The target is a DNA endonuclease.

Target sequence: MKEHWRDIKDYEGLYQVSDLGRVKRCKGSYSRSERILKPQFNNHGYLRVHLYKNNKPTHIRVHRLVAEAFIPNLENKPEVNHLDEDKTNNMVPNLEWCTRNENVNHGTRNKRISKKLKVISKGTKIKAIDIANGEWNEYCSIRECARQLELDSSNIRKCLNGERRHTGGYMFEYLE

Starting binder sequence: NMITKDQFFELLDLAEEPENFPQVIDFLEKEAGVAPEYIEKLKGMTSSDDFMDFMESLAETGALQVEQ

Modelled complex:
């Protein structure tokens, strides 16, 4: 995935932010090269950077810089939320604009468990290999694989875990 | 109090390592004539990125005067 860089508002020509959550100091008359900044944690576990303009630092949270640069905020929502609950994951797909109420509710145990299972399911891409001919298909999740092949998800998981060689005429492997 | 661009980049090279901050600060104060308020801010820094970015900002505004 190619990294895309955009100017930070009010720091055009000085700093840019990427859709992967990196911040850089741009090359200028008084620098030999651009520099990727090393962000620091604040007291609440958010990553922040110091941006210098007119000899003054501004302390800005990286996830806000990313969201402001890449994610439209048509409803003018005040906060930015990490969908996977990892405050260090500032990639655009993991960020959303939200209200304070949505942010609090997103952090509820039941909602976090449900979203975590969806993320695991999305990240658990597998292939089902027909044992008779070696042909295979990819599936975006174990559940979807089970639904399309009309197999039991627990038996597919047993195959992936090594507890079982095959089920329903298929072998299974994780994809990266 | 004006320094050459070569001197400025040499100071930036030194500032890549925080152990060299005192040497850089001393030069900026005594040889380059950087105002005391900026010297005090530099003394409080522990990050090479912050230190170098601030030096570049000082040069951009003319608070640190650098020949072309």
């Amino acid at each position: 995935m190619k990294e895309h860089w955009r100017d930070i508002k009010d720091y055009e020509g000085l700093y840019q932010v990427s859709d992967l959550g990196r911040v850089k100091r741009c090359k200028g008359s008084y620098s030999r090269s651009e520099r990727i900044l090393k962000p620091q944690f604040n007291n609440h576990g958010y990553l922040r950077v110091h941006l210098y303009k007119n000899n003054k630092p501004t302390h800005i949270r990286v996830h806000r810089l990313v969201a402001e640069a890449f994610i439209p905020n048509l409803e003018n929502k005040p906060e930015v939320n990490h969908l996977d609950e990892d405050k260090t994951n500032n990639m655009v797909p993991n960020l959303e604009w939200c209200t304070r109420n949505e942010n609090v509710n997103h952090g509820t145990r039941n909602k976090r468990i449900s979203k975590k299972l969806k993320v695991i399911s999305k990240g658990t891409k597998i292939k089902a290999i027909d044992i008779a001919n070696g042909e295979w298909n990819e599936y975006c999740s174990i559940r979807e694989c089970a639904r399309q092949l009309e197999l039991d998800s627990s038996n597919i998981r047993k195959c992936l875990n090594g507890e079982r060689r095959h089920t329903g005429g298929y072998m299974f492997e994780y994809l990266e | 109090n004006m320094i050459t661009k070569d001197q400025f980049f040499e100071l930036l090279d030194l500032a890549e390592e925080p152990e060299n901050f005192p040497q850089v600060i001393d030069f900026l104060e005594k040889e380059a004539g950087v105002a005391p308020e900026y010297i005090e801010k530099l003394k409080g820094m522990t990050s090479s990125d912050d230190f170098m970015d601030f030096m570049e900002s000082l040069a951009e505004t003319g608070a640190l005067q650098v020949e072309q």

Every structure and every effect on binding described here comes from computational prediction, not from measurement.

## Variant 1

Binder Asp50, in helix 4, hydrogen-bonds to target His50 and rests against target Tyr52. Binder Glu56 forms salt bridges with target Arg25 and Arg35. Does p.Asp50Leu/p.Glu56Val sacrifice predicted binding strength?

Result: Yes, severely, and no reliable complex emerges. Neither hydrophobic replacement can form those polar bonds, which may explain the loss.

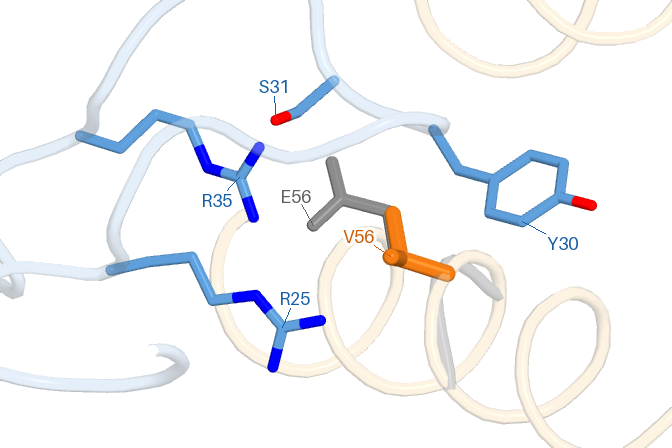
p.Glu56Val on the parent's pose near target Arg25, Tyr30 and Arg35, with the old side chain gray, the new one orange and target residues blue. Each close-up shows one of several predicted models, with close polar atoms joined by dashes; the description keeps to bonds found in a majority of the models.

## Variant 2

Binder Gln7, in helix 1, has no lasting target contact. Claim: p.Gln7Glu is predicted to bind better than the parent sequence. Agree or disagree?

Result: Agree, by a wide margin, and it becomes the parent sequence. Glu7 also makes no lasting contact. Extra negative charge might suit this basic target, but the contacts do not explain the gain.

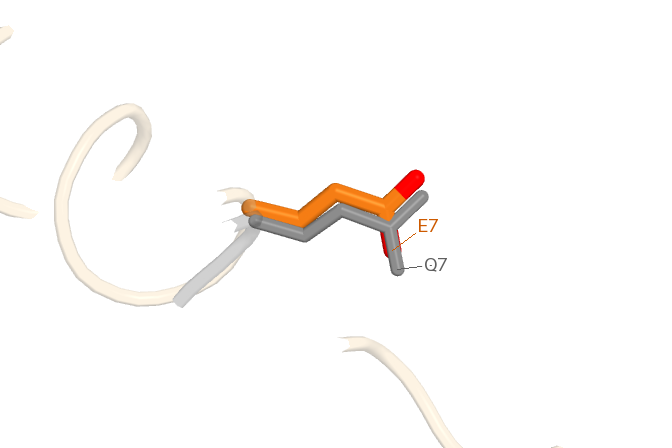
p.Gln7Glu, with no target residue near enough to show.

## Variant 3

Alongside Asp50, binder Asp53 hydrogen-bonds to target Tyr15 and pairs with target Arg25 and Arg35. What is the predicted net effect of p.Asp50Ser/p.Asp53Val?

Result: A large loss. Ser50 keeps the bond to target His50 but loses its packing, while Val53 merely rests against target Tyr15 and Tyr52. Binder Asp49 also loses its salt bridge to target Arg35. Leaving the arginines with fewer acidic partners is probably costly.

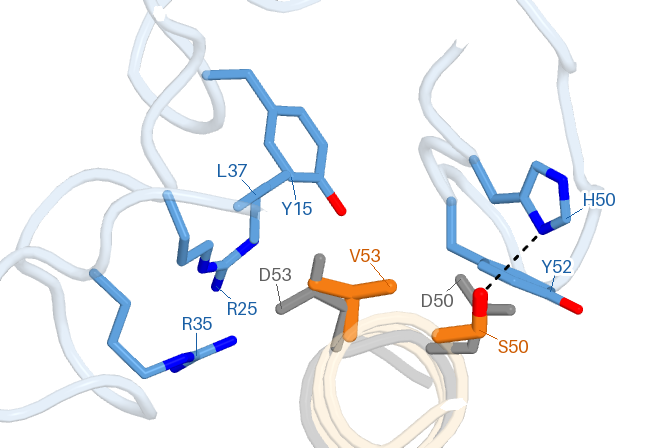
p.Asp50Ser/p.Asp53Val with target Tyr15, Arg25, Arg35, His50 and Tyr52.

## Variant 4

Binder Tyr38, in helix 3, lies against target Asn55, and binder Met52, in helix 4, against target Arg35. Does p.Tyr38Gln/p.Met52Tyr weaken predicted binding?

Result: Yes, greatly, leaving no dependable pose. Glutamine may offer too little surface, or a rigid ring may fit poorly where flexible methionine sat.

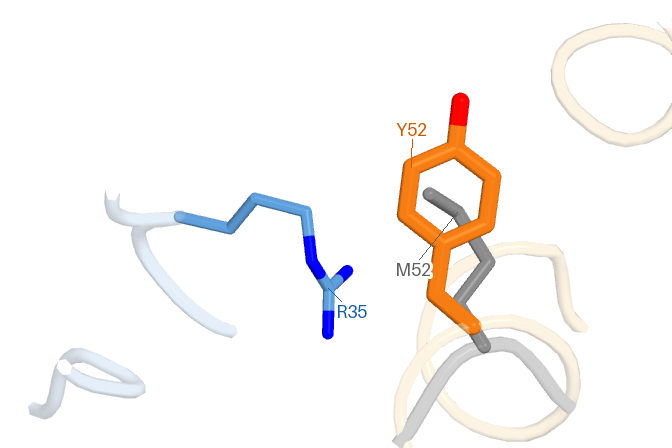
p.Met52Tyr beside target Arg35.

## Variant 5

Binder Phe9, in helix 1, covers the target's Tyr30, Ser31 and Arg32 loop, and binder Ala59, in helix 4, also meets Tyr30. Claim: p.Phe9Tyr/p.Ala59Ile improves predicted binding. Agree or disagree?

Result: Disagree; it fares far worse, and its placement is uncertain. Both replacements are larger and could crowd a close fit around target Tyr30.

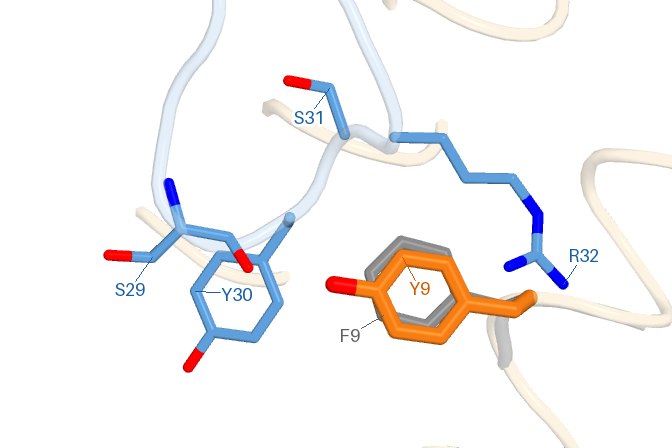
p.Phe9Tyr on the parent's pose beside target Tyr30, Ser31 and Arg32.

## Variant 6

Binder Asp53 and Glu56 both pair with target Arg25 and Arg35. What net effect is expected from p.Asp53Tyr/p.Glu56Phe?

Result: A large loss, with no trustworthy complex. Aromatic rings can stack on arginine, but here they seem a poor substitute for compact, negatively charged groups.

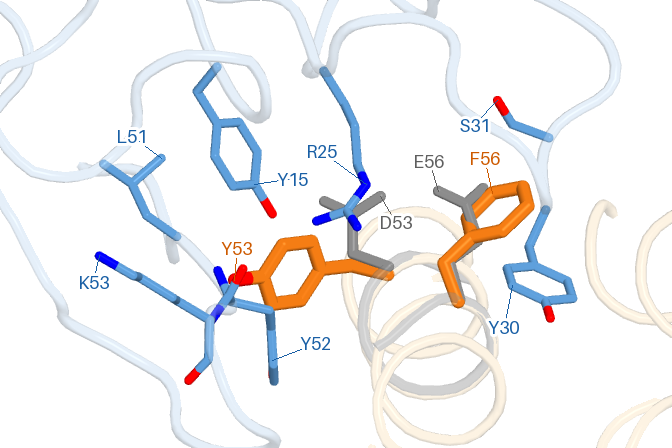
p.Asp53Tyr/p.Glu56Phe on the parent's pose near target Tyr15, Arg25, Tyr30 and Tyr52.

## Variant 7

Binder Glu10, in helix 1, grazes target Arg32, while binder Asp50 sits against target His50 and Tyr52. Does p.Glu10Leu/p.Asp50Glu sacrifice modelled binding strength?

Result: Yes, heavily. Leu10 has no stable contact, yet Glu50 hydrogen-bonds to both target His50 and Tyr52, so the contacts give no clear explanation. The longer acid may be strained, or the exposed leucine unfavorable.

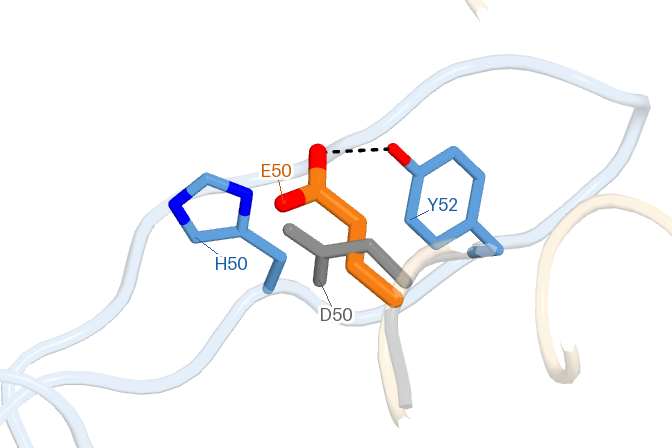
p.Asp50Glu with target His50 and Tyr52.

## Variant 8

Binder Asp6, in helix 1, has no persistent target contact, and binder Lys41, in helix 3, just brushes target Asn55. Claim: p.Asp6Glu/p.Lys41Met is a better predicted binder. Agree or disagree?

Result: Agree, and both mutations enter the parent sequence. Glu6 still has no persistent contact, Met41 brushes target Asn55 and Pro57, and binder Asp50 gains a hydrogen bond to target Tyr52. Removing a positive charge near a basic surface may help, though neither mutation is tested alone.

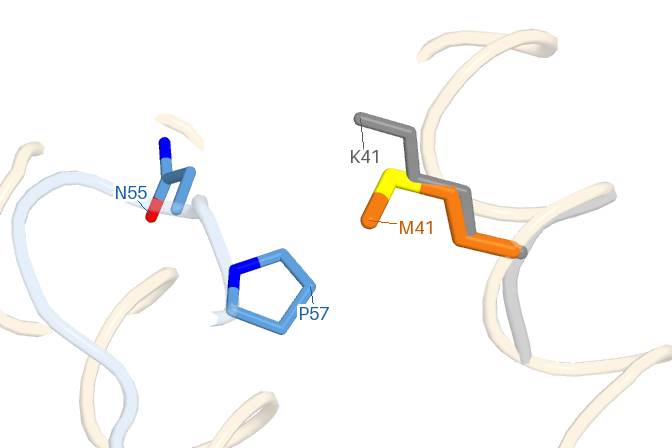
p.Lys41Met near target Asn55 and Pro57.

## Variant 9

Binder Asp50 now hydrogen-bonds to target His50 and Tyr52, and binder Ala63, in a loop, lightly touches target Asn55. What is the computed net effect of p.Asp50Leu/p.Ala63Thr?

Result: A large loss. Leu50 rests against target His50, Tyr52 and Pro57 without hydrogen bonds, and Thr63 makes no regular contact. Binder Lys5, Tyr38 and Met45 lose contacts too. Hydrophobic packing apparently cannot replace aspartate's bonds, although Thr63 may contribute.

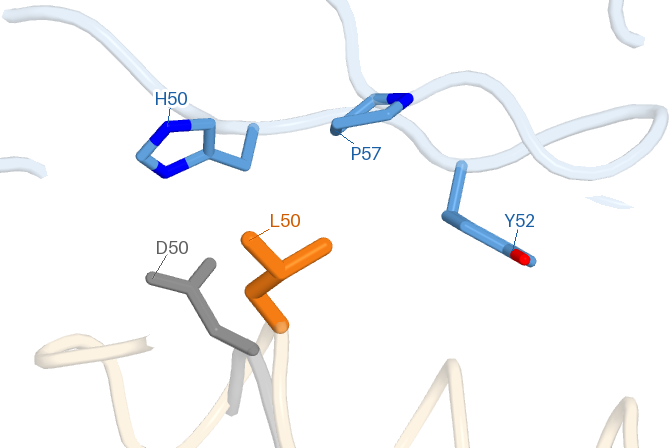
p.Asp50Leu with target His50, Tyr52 and Pro57.

## Variant 10

Binder Met52 leans on target Arg35, while binder Asp53 bonds to target Tyr15, Arg25 and Arg35. Does p.Met52Lys/p.Asp53Ser cost predicted binding strength?

Result: Yes, a clear but more moderate amount. Lys52 puts positive charge beside target Arg35. Ser53 hydrogen-bonds to that arginine but lacks the salt bridges and the Tyr15 bond. Repulsion and lost charge pairing probably both matter.

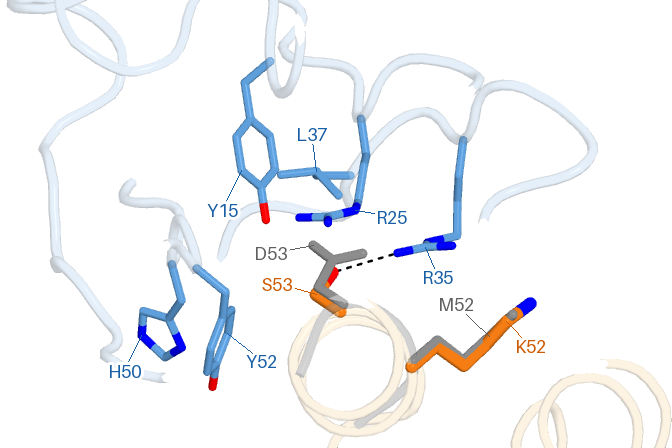
p.Met52Lys/p.Asp53Ser with target Tyr15, Arg25, Arg35 and Tyr52.

## Variant 11

Binder Glu60, in helix 4, lies against target Tyr30. Claim: p.Glu60Met is expected to bind better. Agree or disagree?

Result: Disagree; it is about equal, and the parent sequence stays. Met60 keeps the Tyr30 contact and reaches target Leu14, while binder Glu56 loses touch with target Ser31. This position appears not to need an acid.

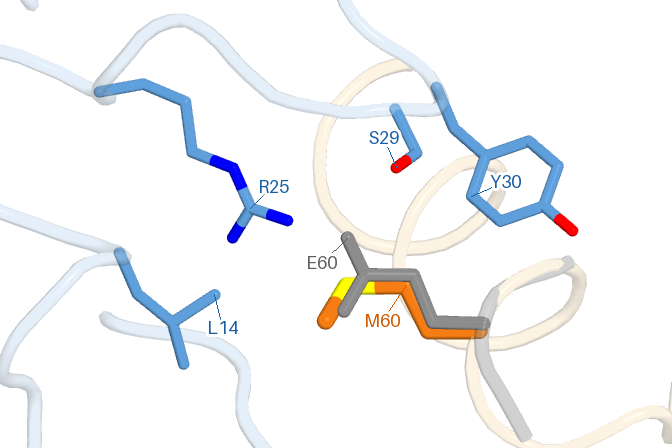
p.Glu60Met near target Leu14, Arg25 and Tyr30.

## Variant 12

Asn1, at the binder's N-terminus, has no consistent target contact. What is the predicted net effect of p.Asn1Asp?

Result: Essentially none, and it is not kept. Asp1 likewise finds no partner, suggesting that added negative charge does not help everywhere.

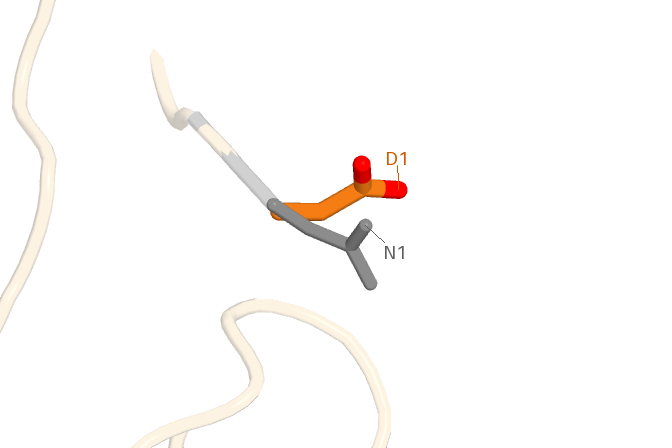
p.Asn1Asp, with no target residue within drawing range.

## Variant 13

Binder Phe9 covers target Tyr30 through Arg32, and binder Asp50 bonds to target His50 and Tyr52. Does p.Phe9Glu/p.Asp50Asn sacrifice predicted strength?

Result: Yes, drastically, with no credible pose. Glutamate could in principle pair with target Arg32, but losing the ring, together with the charge at binder position 50, probably outweighs that.

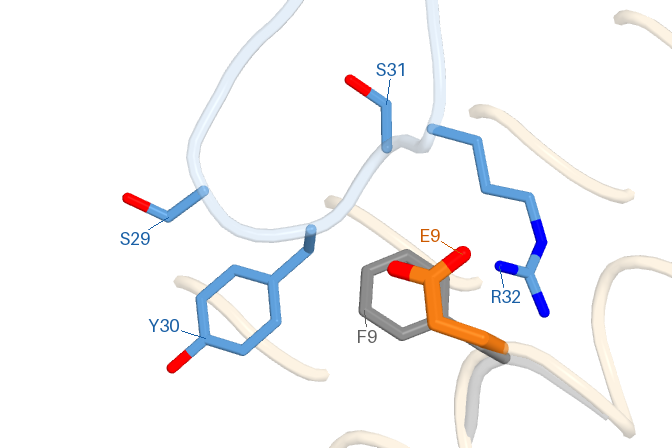
p.Phe9Glu on the parent's pose near target Tyr30, Ser31 and Arg32.

## Variant 14

Binder Phe9 and Glu56 both touch target Tyr30 and Ser31, and Glu56 also bridges target Arg25 and Arg35. Claim: p.Phe9Asn/p.Glu56Phe improves modelled binding. Agree or disagree?

Result: Disagree; it is much worse and cannot be placed reliably. The likely cause is a double mismatch, with a small polar group at a packing site and an uncharged ring facing arginines.

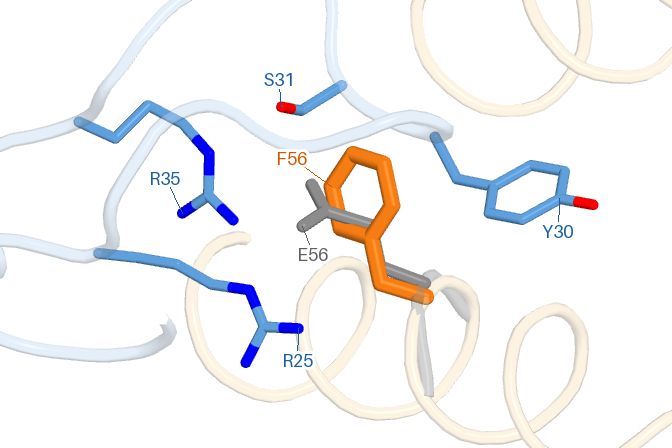
p.Glu56Phe on the parent's pose near target Arg25, Tyr30 and Arg35.

## Variant 15

Binder Glu10 skims target Arg32, and binder Glu60 rests on target Tyr30. What net effect is predicted for p.Glu10Arg/p.Glu60Met?

Result: A clear gain, and both mutations join the parent sequence. Met60 again reaches target Leu14 and Tyr30. Since it was neutral alone, Arg10 or the combination is probably responsible. Arg10 only skims target Arg32, so the contacts leave the reason open.

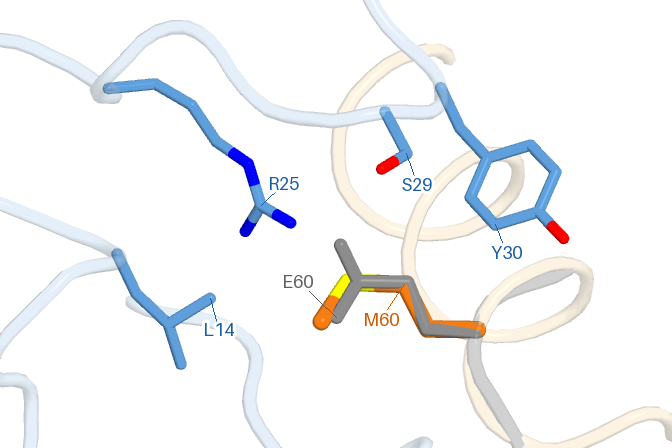
p.Glu60Met beside target Leu14, Arg25 and Tyr30.

## Variant 16

Binder Asp50 bonds to target His50 and Tyr52. Binder Thr61, in helix 4, contacts target Asn54 and hydrogen-bonds to target Asn55. Does p.Asp50Asn/p.Thr61Glu reduce expected binding strength?

Result: Yes, sharply. Asn50 loses the Tyr52 bond, Glu61 loses the Asn55 bond, and binder Lys5 disengages from target Ser29 and Tyr30. Both sites may depend on precise hydrogen-bond geometry.

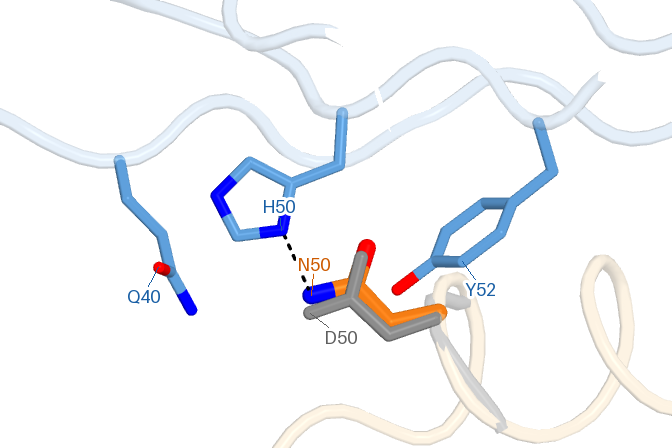
p.Asp50Asn with target Gln40, His50 and Tyr52.

## Variant 17

Binder Phe9 and Ala59 both press against target Tyr30. Claim: p.Phe9Ala/p.Ala59Gly is a better predicted binder. Agree or disagree?

Result: Disagree; it is far worse, with no convincing complex. Smaller side chains probably leave gaps, and glycine may loosen helix 4. Enlarging this pair also fared badly, suggesting a snug original fit.

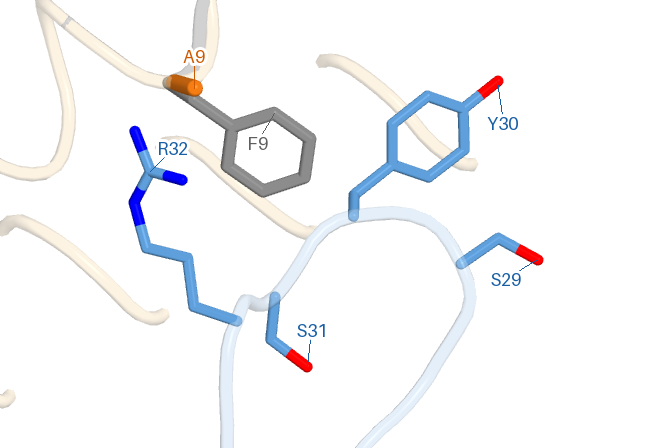
p.Phe9Ala on the parent's pose near target Tyr30, Ser31 and Arg32.

## What this target wants

The best design is variant 15, which carries p.Asp6Glu/p.Gln7Glu/p.Glu10Arg/p.Lys41Met/p.Glu60Met. It is predicted to bind far better than the starting binder, with a confidently modelled interface.

Final binder sequence: NMITKEEFFRLLDLAEEPENFPQVIDFLEKEAGVAPEYIEMLKGMTSSDDFMDFMESLAMTGALQVEQ

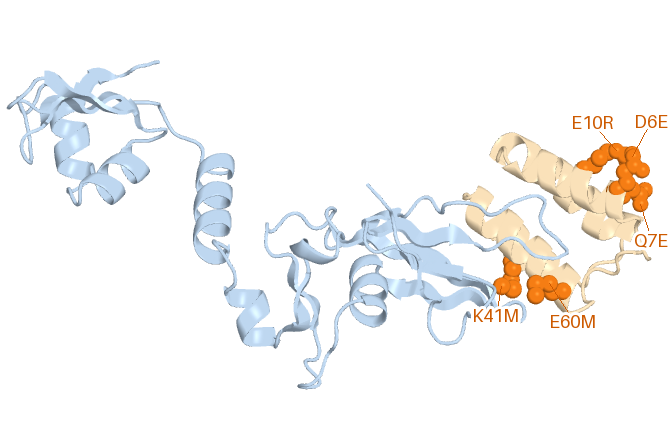
The final complex, with the target pale blue, the binder pale orange and side chains changed from the start as orange spheres.

The predictions favor an acidic face on binder helix 4: Asp49, Asp53 and Glu56 facing the target's Arg25 and Arg35 patch, and a short acid, Asp50, bonding to target His50 and Tyr52. Around target Tyr30 they favor closely fitted nonpolar side chains, notably binder Phe9 and Ala59, with Phe8 and Met60 alongside. Small hydroxyl-bearing residues, binder Ser57 and Thr61, supply hydrogen bonds to target Asn55.

The predictions disfavor removing those central acids, resizing the Phe9 and Ala59 pair, or placing positive charge beside target Arg35. These mutations all came in pairs, so their individual costs remain uncertain. The predicted gains come from mutations at or beyond the edge of the interface that leave its core residues intact.